Our target was a response regulator from Halobacteria, possibly a single domain of it.

Target sequence: MTAPETDETILVADDDEEIREVIRFKLQSEASVVTAADGHECWEYLQSHREDPPSVLVLDVMMPRMNGRQVLERVRDDEAFDAMAVVVLTSIGRSDQVVEALETGATDYMNKPFSPDELLARIRRARG

Starting binder: MTKEERRELIARDIGRHAELLARLYRKWVDAERNGAPESTRRYARLTFEYQLDDYRERVERAAQ

Backbone model:
């Protein structure tokens, strides 16, 4: 066997249960999917997995439900997560949120509502 | 895993997907009936439609 199979973890933080499930259904063939319903759960998961962090965080930063901007700031201030890609979900028409997320260090962004196929493509690109 | 066990797992997964579709459809219908803002109604509709497309693909793969 010359190419090992990798079982990576993707963390999905969104306060909408149906959106978390949409994302899980699409990504579960690519990785282990872990979900968080708010920024607090998201941050606690990350802190407890500093030695083996997710390869990708999908983070809803739409104000103010997830407090996701604070999570992004904390992630980028902590070297344990330097290699973790962050794909931010935001609303159409919120260019101020997109600019802020990219300046804070998000790897990429995507608008909601989104195509699951587009999400998968951006996840694959973000992982490298 | 046995052939039957694999079939049951696939069937359960398809059932869970169908339940998600039903919830998404209801959210869209409720938004329309409640007179939600146009952006909210559009969001609900597109979310359902995108997931419906994904469901069709999954069912087609499972039948193969």

Every structure and every effect on binding here came from computational prediction, and none was measured.

When introduced into the starting binder, R23Q and L46M were predicted to impair binding severely. Binder Arg23 had formed salt bridges with target Glu18 and Glu21, while Leu46 rested against target Pro113. The variant found no reliable pose. Glutamine cannot replace arginine's charge, which may have mattered, but the two substitutions were not tested separately.

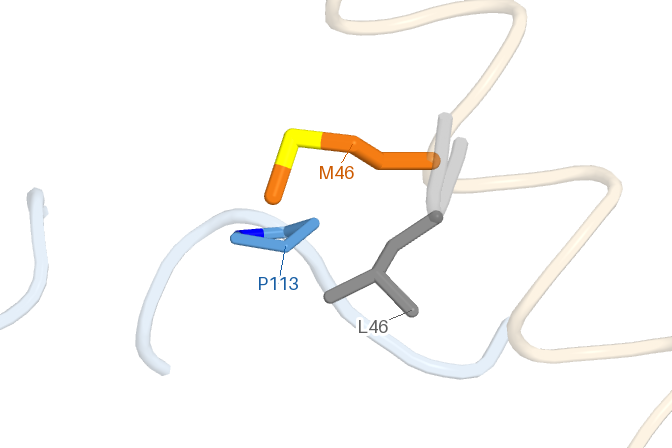
L46M beside target Pro113, with the old side chain gray, the new one orange and the target blue. Each close-up shows one of several predicted models, with close polar atoms joined by dashes; the text goes by what most predictions agree on, which may be fewer bonds.

The predicted effect of V59L and A62Q, judged against the starting binder, was an improvement. Neither position, both late in the binder's second helix, touched the target steadily before or after, so the contacts offered no explanation. This variant became the parent, the design on which we built next.

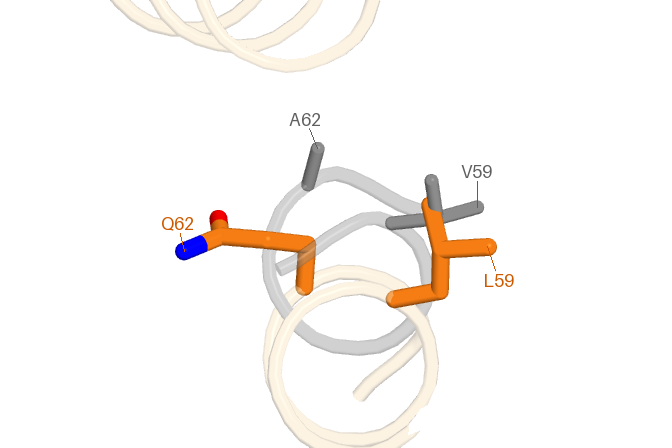
V59L and A62Q, with no target residue near enough to draw.

Modeling suggested that, upon L20E, L24I and K27R, the binder lost much of its affinity. In the parent, Leu20 nestled among target Glu18, Glu21, Val22 and Phe25. Leu24 lay against target Glu18, and Lys27 paired with target Asp16 and Glu18. A glutamate at position 20 would bring negative charge into a partly greasy, partly acidic site, one plausible reason why no dependable complex emerged.

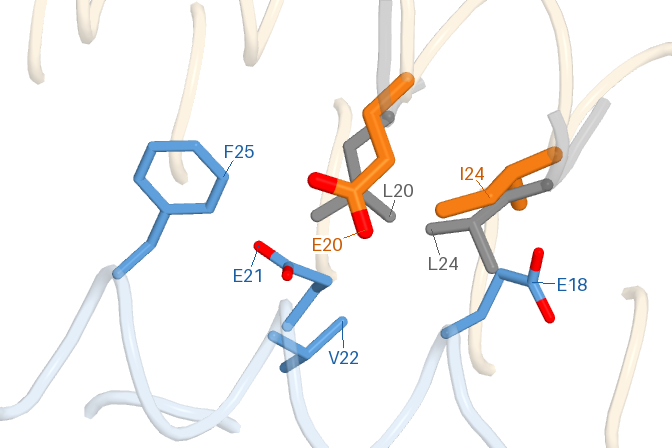
L20E and L24I, overlaid on the parent's pose, with target Glu18, Glu21, Val22 and Phe25.

Introducing E49N and Y50E was predicted to weaken binding sharply, leaving the binder's placement uncertain. Binder Glu49 had no lasting contact, whereas Tyr50 lay along the target loop of Pro113, Phe114 and Ser115. We might infer that, with the rest of this interface unchanged, nothing made up for the missing ring.

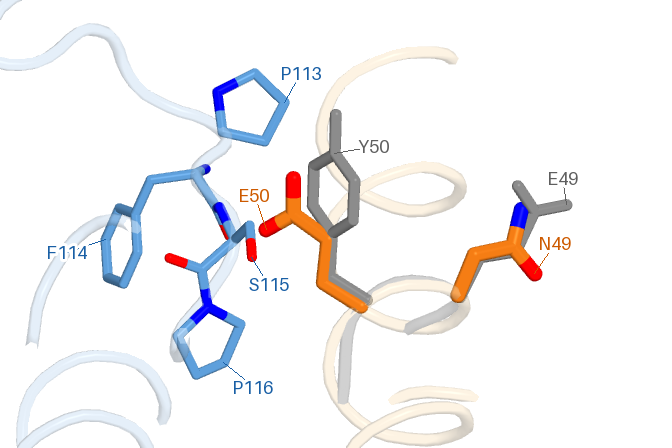
E49N and Y50E, superimposed on the parent's pose, near target Pro113 to Pro116.

For L20I, Y50H and E57Q, the computed effect was a large reduction in binding. E57Q removed a negative charge near target Asp117, which should help in principle. But the variant also reshaped binder Leu20, beside target Val22 and Phe25, and put a smaller, more polar ring against the target's Pro113 loop. Without a trustworthy pose, we could not divide the blame.

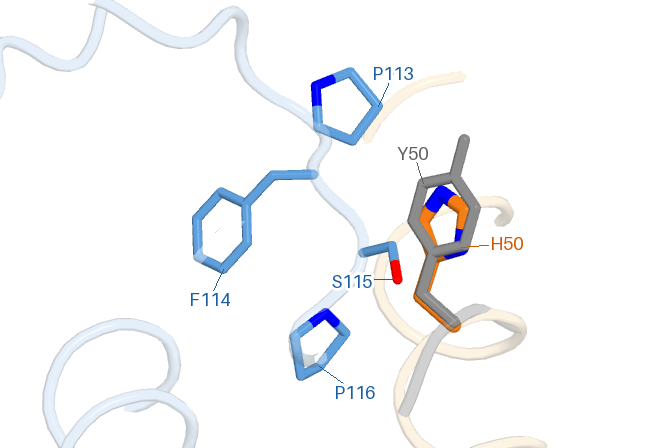
Y50H alongside target Pro113, Phe114, Ser115 and Pro116.

With D13E, L20K and K27I, the binder lost a great deal of predicted affinity and had no settled pose. Binder Asp13 had only grazed target Thr2, Phe25 and Gln28. The other substitutions put a charge where Leu20 met target Val22 and Phe25, and removed the charge with which Lys27 held target Asp16 and Glu18. Either could have been costly.

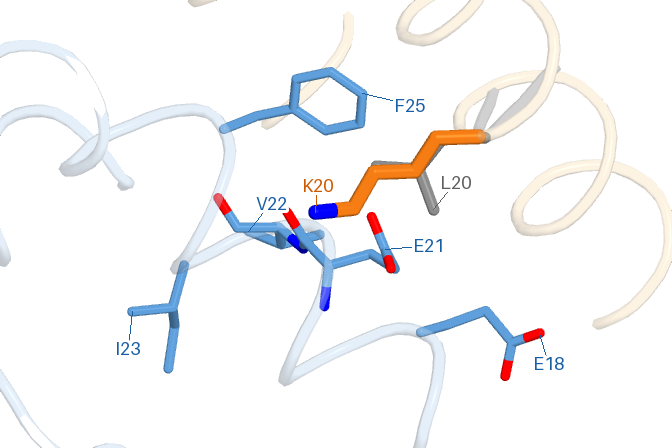
L20K, placed on the parent's pose, with target Glu18, Glu21, Val22, Ile23 and Phe25.

Introduced together, L24I, Y43F and D54E had essentially no effect on predicted binding. Binder Ile24 still touched target Glu18. Phe43 stayed against target Lys112 and Pro113 and also reached Ile19, although binder Tyr50 slipped off Pro113. Glu54 preserved the salt bridge to target Lys26 and remained near the like charge of Asp117. These conservative substitutions apparently kept the chemistry that mattered, and we stayed with the parent.

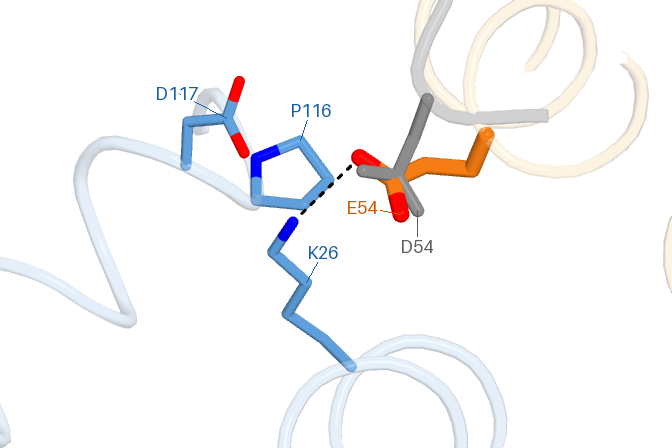
D54E with target Lys26, Pro116 and Asp117.

The modeled effect of L24F, Y43L and E57Y was a steep drop in binding, with no credible pose. The variant put bulky rings near target Glu18 and Asp117, and removed the ring that had leaned on target Lys112 and Pro113. Crowding or poorer packing could each have contributed.

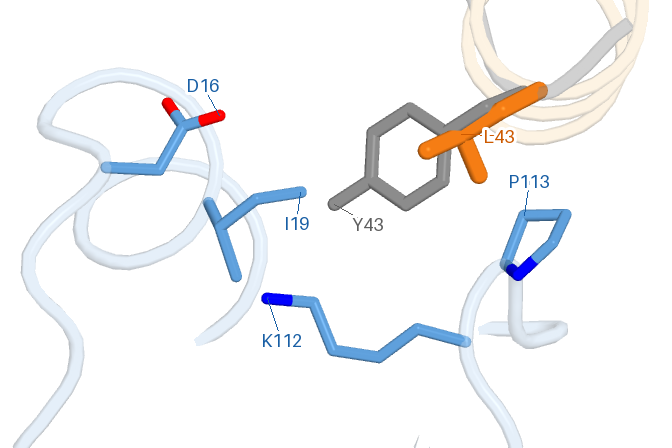
Y43L, overlaid on the parent's pose, with target Asp16, Ile19, Lys112 and Pro113.

Modeling suggested that, upon L9F, R23P and L46M, the binder lost much of its affinity, along with any clear placement. Binder Leu9 had no steady target contact, and Leu46 had touched target Pro113. Proline at position 23 gave up the salt bridge to target Glu18 and probably disturbed the first helix, since it cannot donate a backbone hydrogen bond. L46M, shared with the first variant, also remained a suspect.

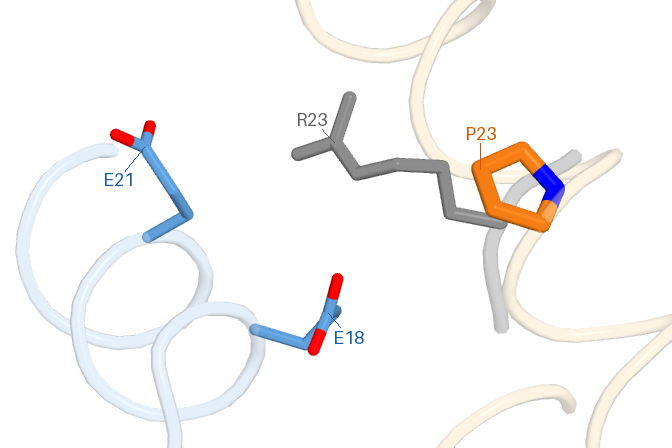
R23P, superimposed on the parent's pose, facing target Glu18 and Glu21.

When introduced into the parent, H17D, Y50E and Q51L were predicted to improve binding. The pose shifted. Where binder Gln51 had touched only target Val22, Leu51 fitted among Val22, Phe25, Lys26 and Pro116, a largely nonpolar surface suited to leucine. Asp17 kept histidine's contact with target Phe25 and added a hydrogen bond to Gln28. Glu50 traded tyrosine's packing for hydrogen bonds to target Ser115 and the backbone of Asp117, despite that residue's negative charge.

Elsewhere, binder Arg16 moved from target Phe25 to Gln28, Leu20 loosened from target Glu18 and Val22, Leu24 reached target Val22, and Tyr43 reached target Phe114. Y50E had earlier accompanied a large predicted loss, so its value seemed to depend on its partners. All three substitutions were carried forward.

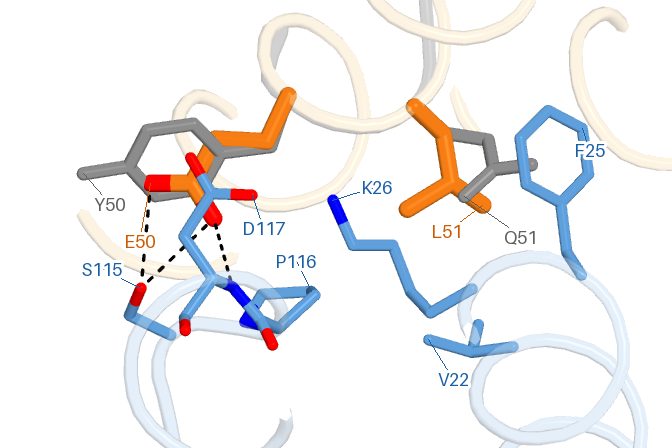
Y50E and Q51L, with the old binder laid onto the new pose, among target Val22, Phe25, Lys26, Ser115, Pro116 and Asp117.

Against this new parent, the predicted effect of R23D and L51I was a major reduction, and the pose became unreliable. Binder Arg23 now paired with target Glu21, which an aspartate would repel. Isoleucine branches closer to the backbone than leucine and may have fitted less well between target Val22, Phe25, Lys26 and Pro116.

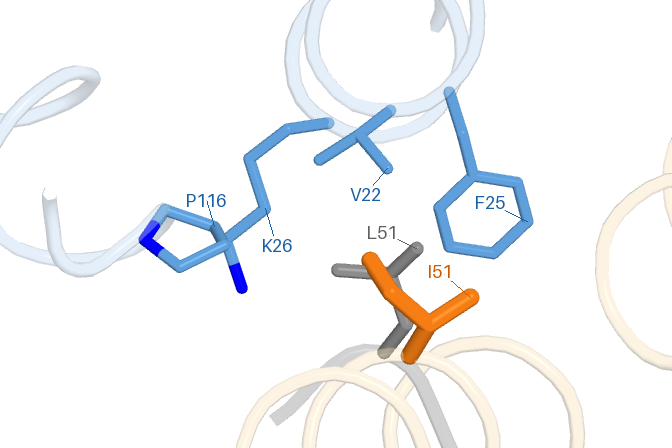
L51I with target Val22, Phe25, Lys26 and Pro116.

Upon Y55F and R58M, the modeled binder gained affinity. Binder Phe55 lay against target Phe25, as the tyrosine had. Arg58 had touched that residue and hydrogen-bonded to its backbone, whereas Met58 made no steady contact. Dropping a hydroxyl beside a nonpolar ring might have helped, but the contacts alone did not account for the gain. This variant became the parent.

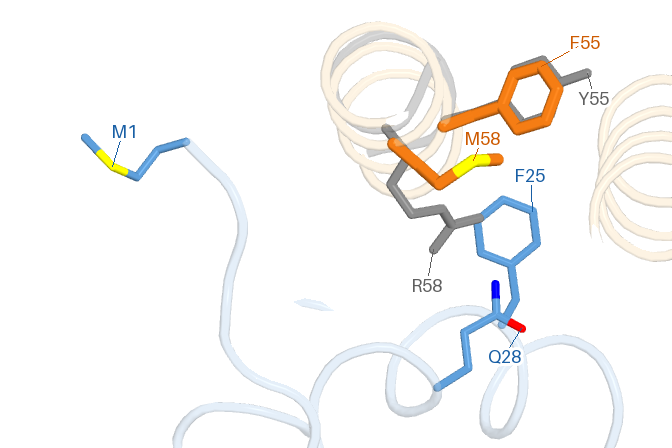
Y55F and R58M near target Met1, Phe25 and Gln28.

Adding R6K and Y43N was predicted to impair binding. Binder position 6 stayed clear of the target either way. Tyr43 had covered target Pro113, Phe114 and Ser115, while the smaller Asn43 packed only against Pro113 and hydrogen-bonded to the Phe114 backbone. That bond probably could not replace a broad aromatic face, consistent with the earlier tolerance of phenylalanine.

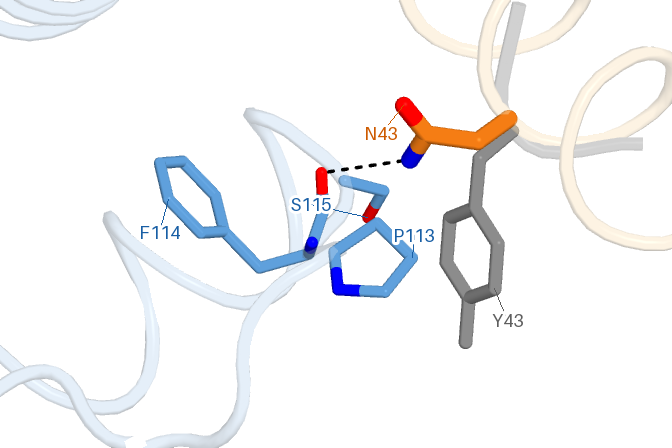
Y43N beside target Pro113, Phe114 and Ser115.

For L20I, K27T and L51K, the computed effect was a large loss of binding, with no convincing complex. The variant altered binder Leu20, which lay against target Glu21, Val22 and Phe25, and removed the salt bridge from Lys27 to target Glu18. It also put a positive charge into the greasy site of Leu51, next to target Lys26. Any of these might have hurt.

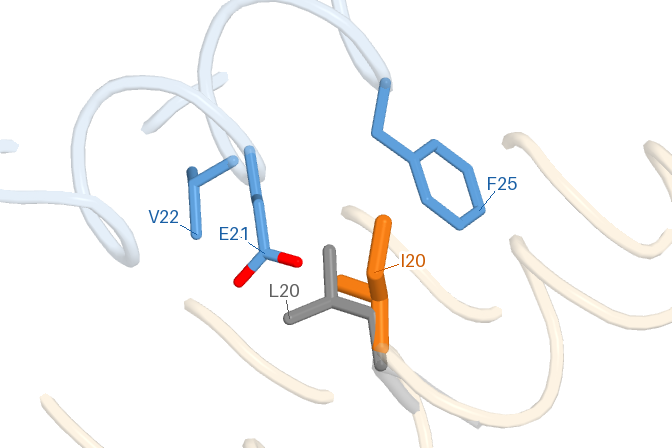
L20I, placed on the parent's pose, with target Glu21, Val22 and Phe25.

Modeling suggested that, upon W28Y and E49N, the binder retained its affinity. Neither position engaged the target steadily, before or after, and we kept the parent. This made E49N a less likely cause of the earlier predicted loss with Y50E, though the parent had since changed.

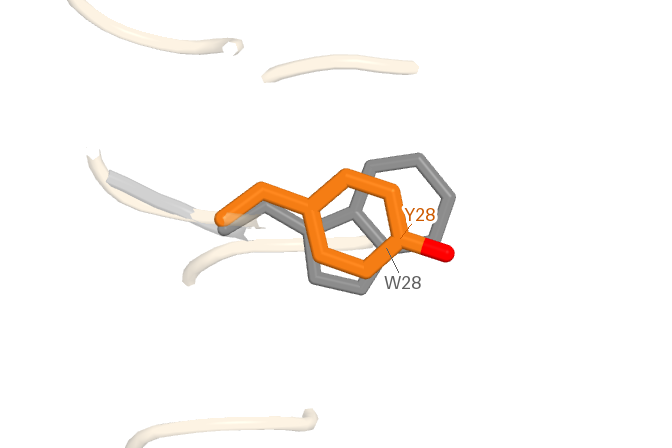
W28Y, with no target residue close enough to show.

When introduced into the parent, L24H, K27I and L51Y were predicted to impair binding severely, and no firm pose remained. Histidine brought polarity where binder Leu24 had met target Glu18 and Val22, and isoleucine could not form a salt bridge with Glu18. Tyrosine may have been too large for the space between target Val22, Phe25, Lys26 and Pro116.

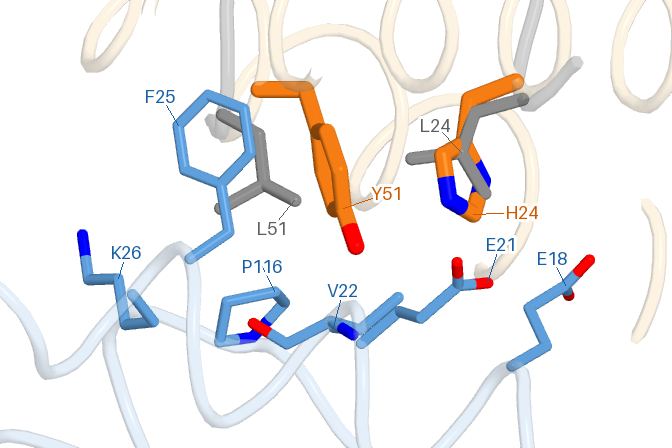
L24H and L51Y, overlaid on the parent's pose, with target Glu18, Glu21, Val22, Phe25, Lys26 and Pro116.

The best design overall therefore carried H17D, Y50E, Q51L, Y55F, R58M, V59L and A62Q. It had a confidently modeled interface and was predicted to bind far better than the starting binder.

Final binder: MTKEERRELIARDIGRDAELLARLYRKWVDAERNGAPESTRRYARLTFEELLDDFREMLERQAQ

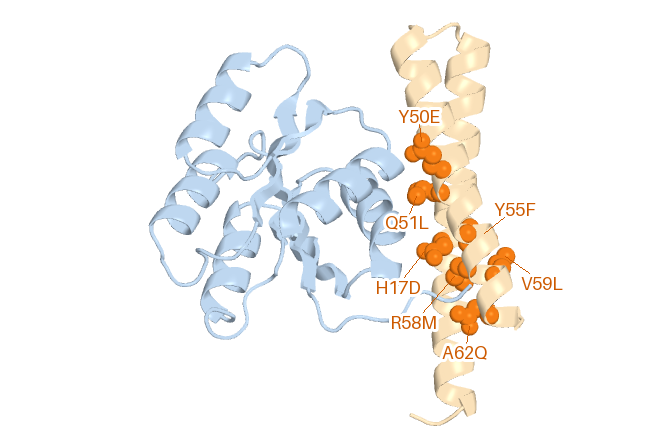
The final complex, with the target pale blue, the binder pale orange and the substituted side chains as orange spheres.

So what did this target want? Bearing in mind that substitutions always came in groups, the predictions favored a nonpolar center over target Val22, Phe25 and Pro116. The binder supplied it with leucines at 20 and 51, an aliphatic side chain at 24 and an aromatic one at 55, supported by Leu21 and Thr47. They also favored an aromatic ring at binder position 43, against the target's Pro113 loop.

Around that center, the predictions favored complementary charges: binder Arg23 and Lys27 facing target Glu21 and Glu18, and an acid at 54 facing target Lys26. Binder Arg16 and Asp17 offered hydrogen bonds to target Gln28. Glu50 did the same for target Ser115 and the Asp117 backbone, but was favored only in company with Asp17 and Leu51.

The predictions argued against removing the positive charges at binder positions 23 and 27, putting proline in the first helix, or giving up the ring at 43. They also disfavored every variant that replaced Leu20 or Leu51, even those with a residue as similar as isoleucine.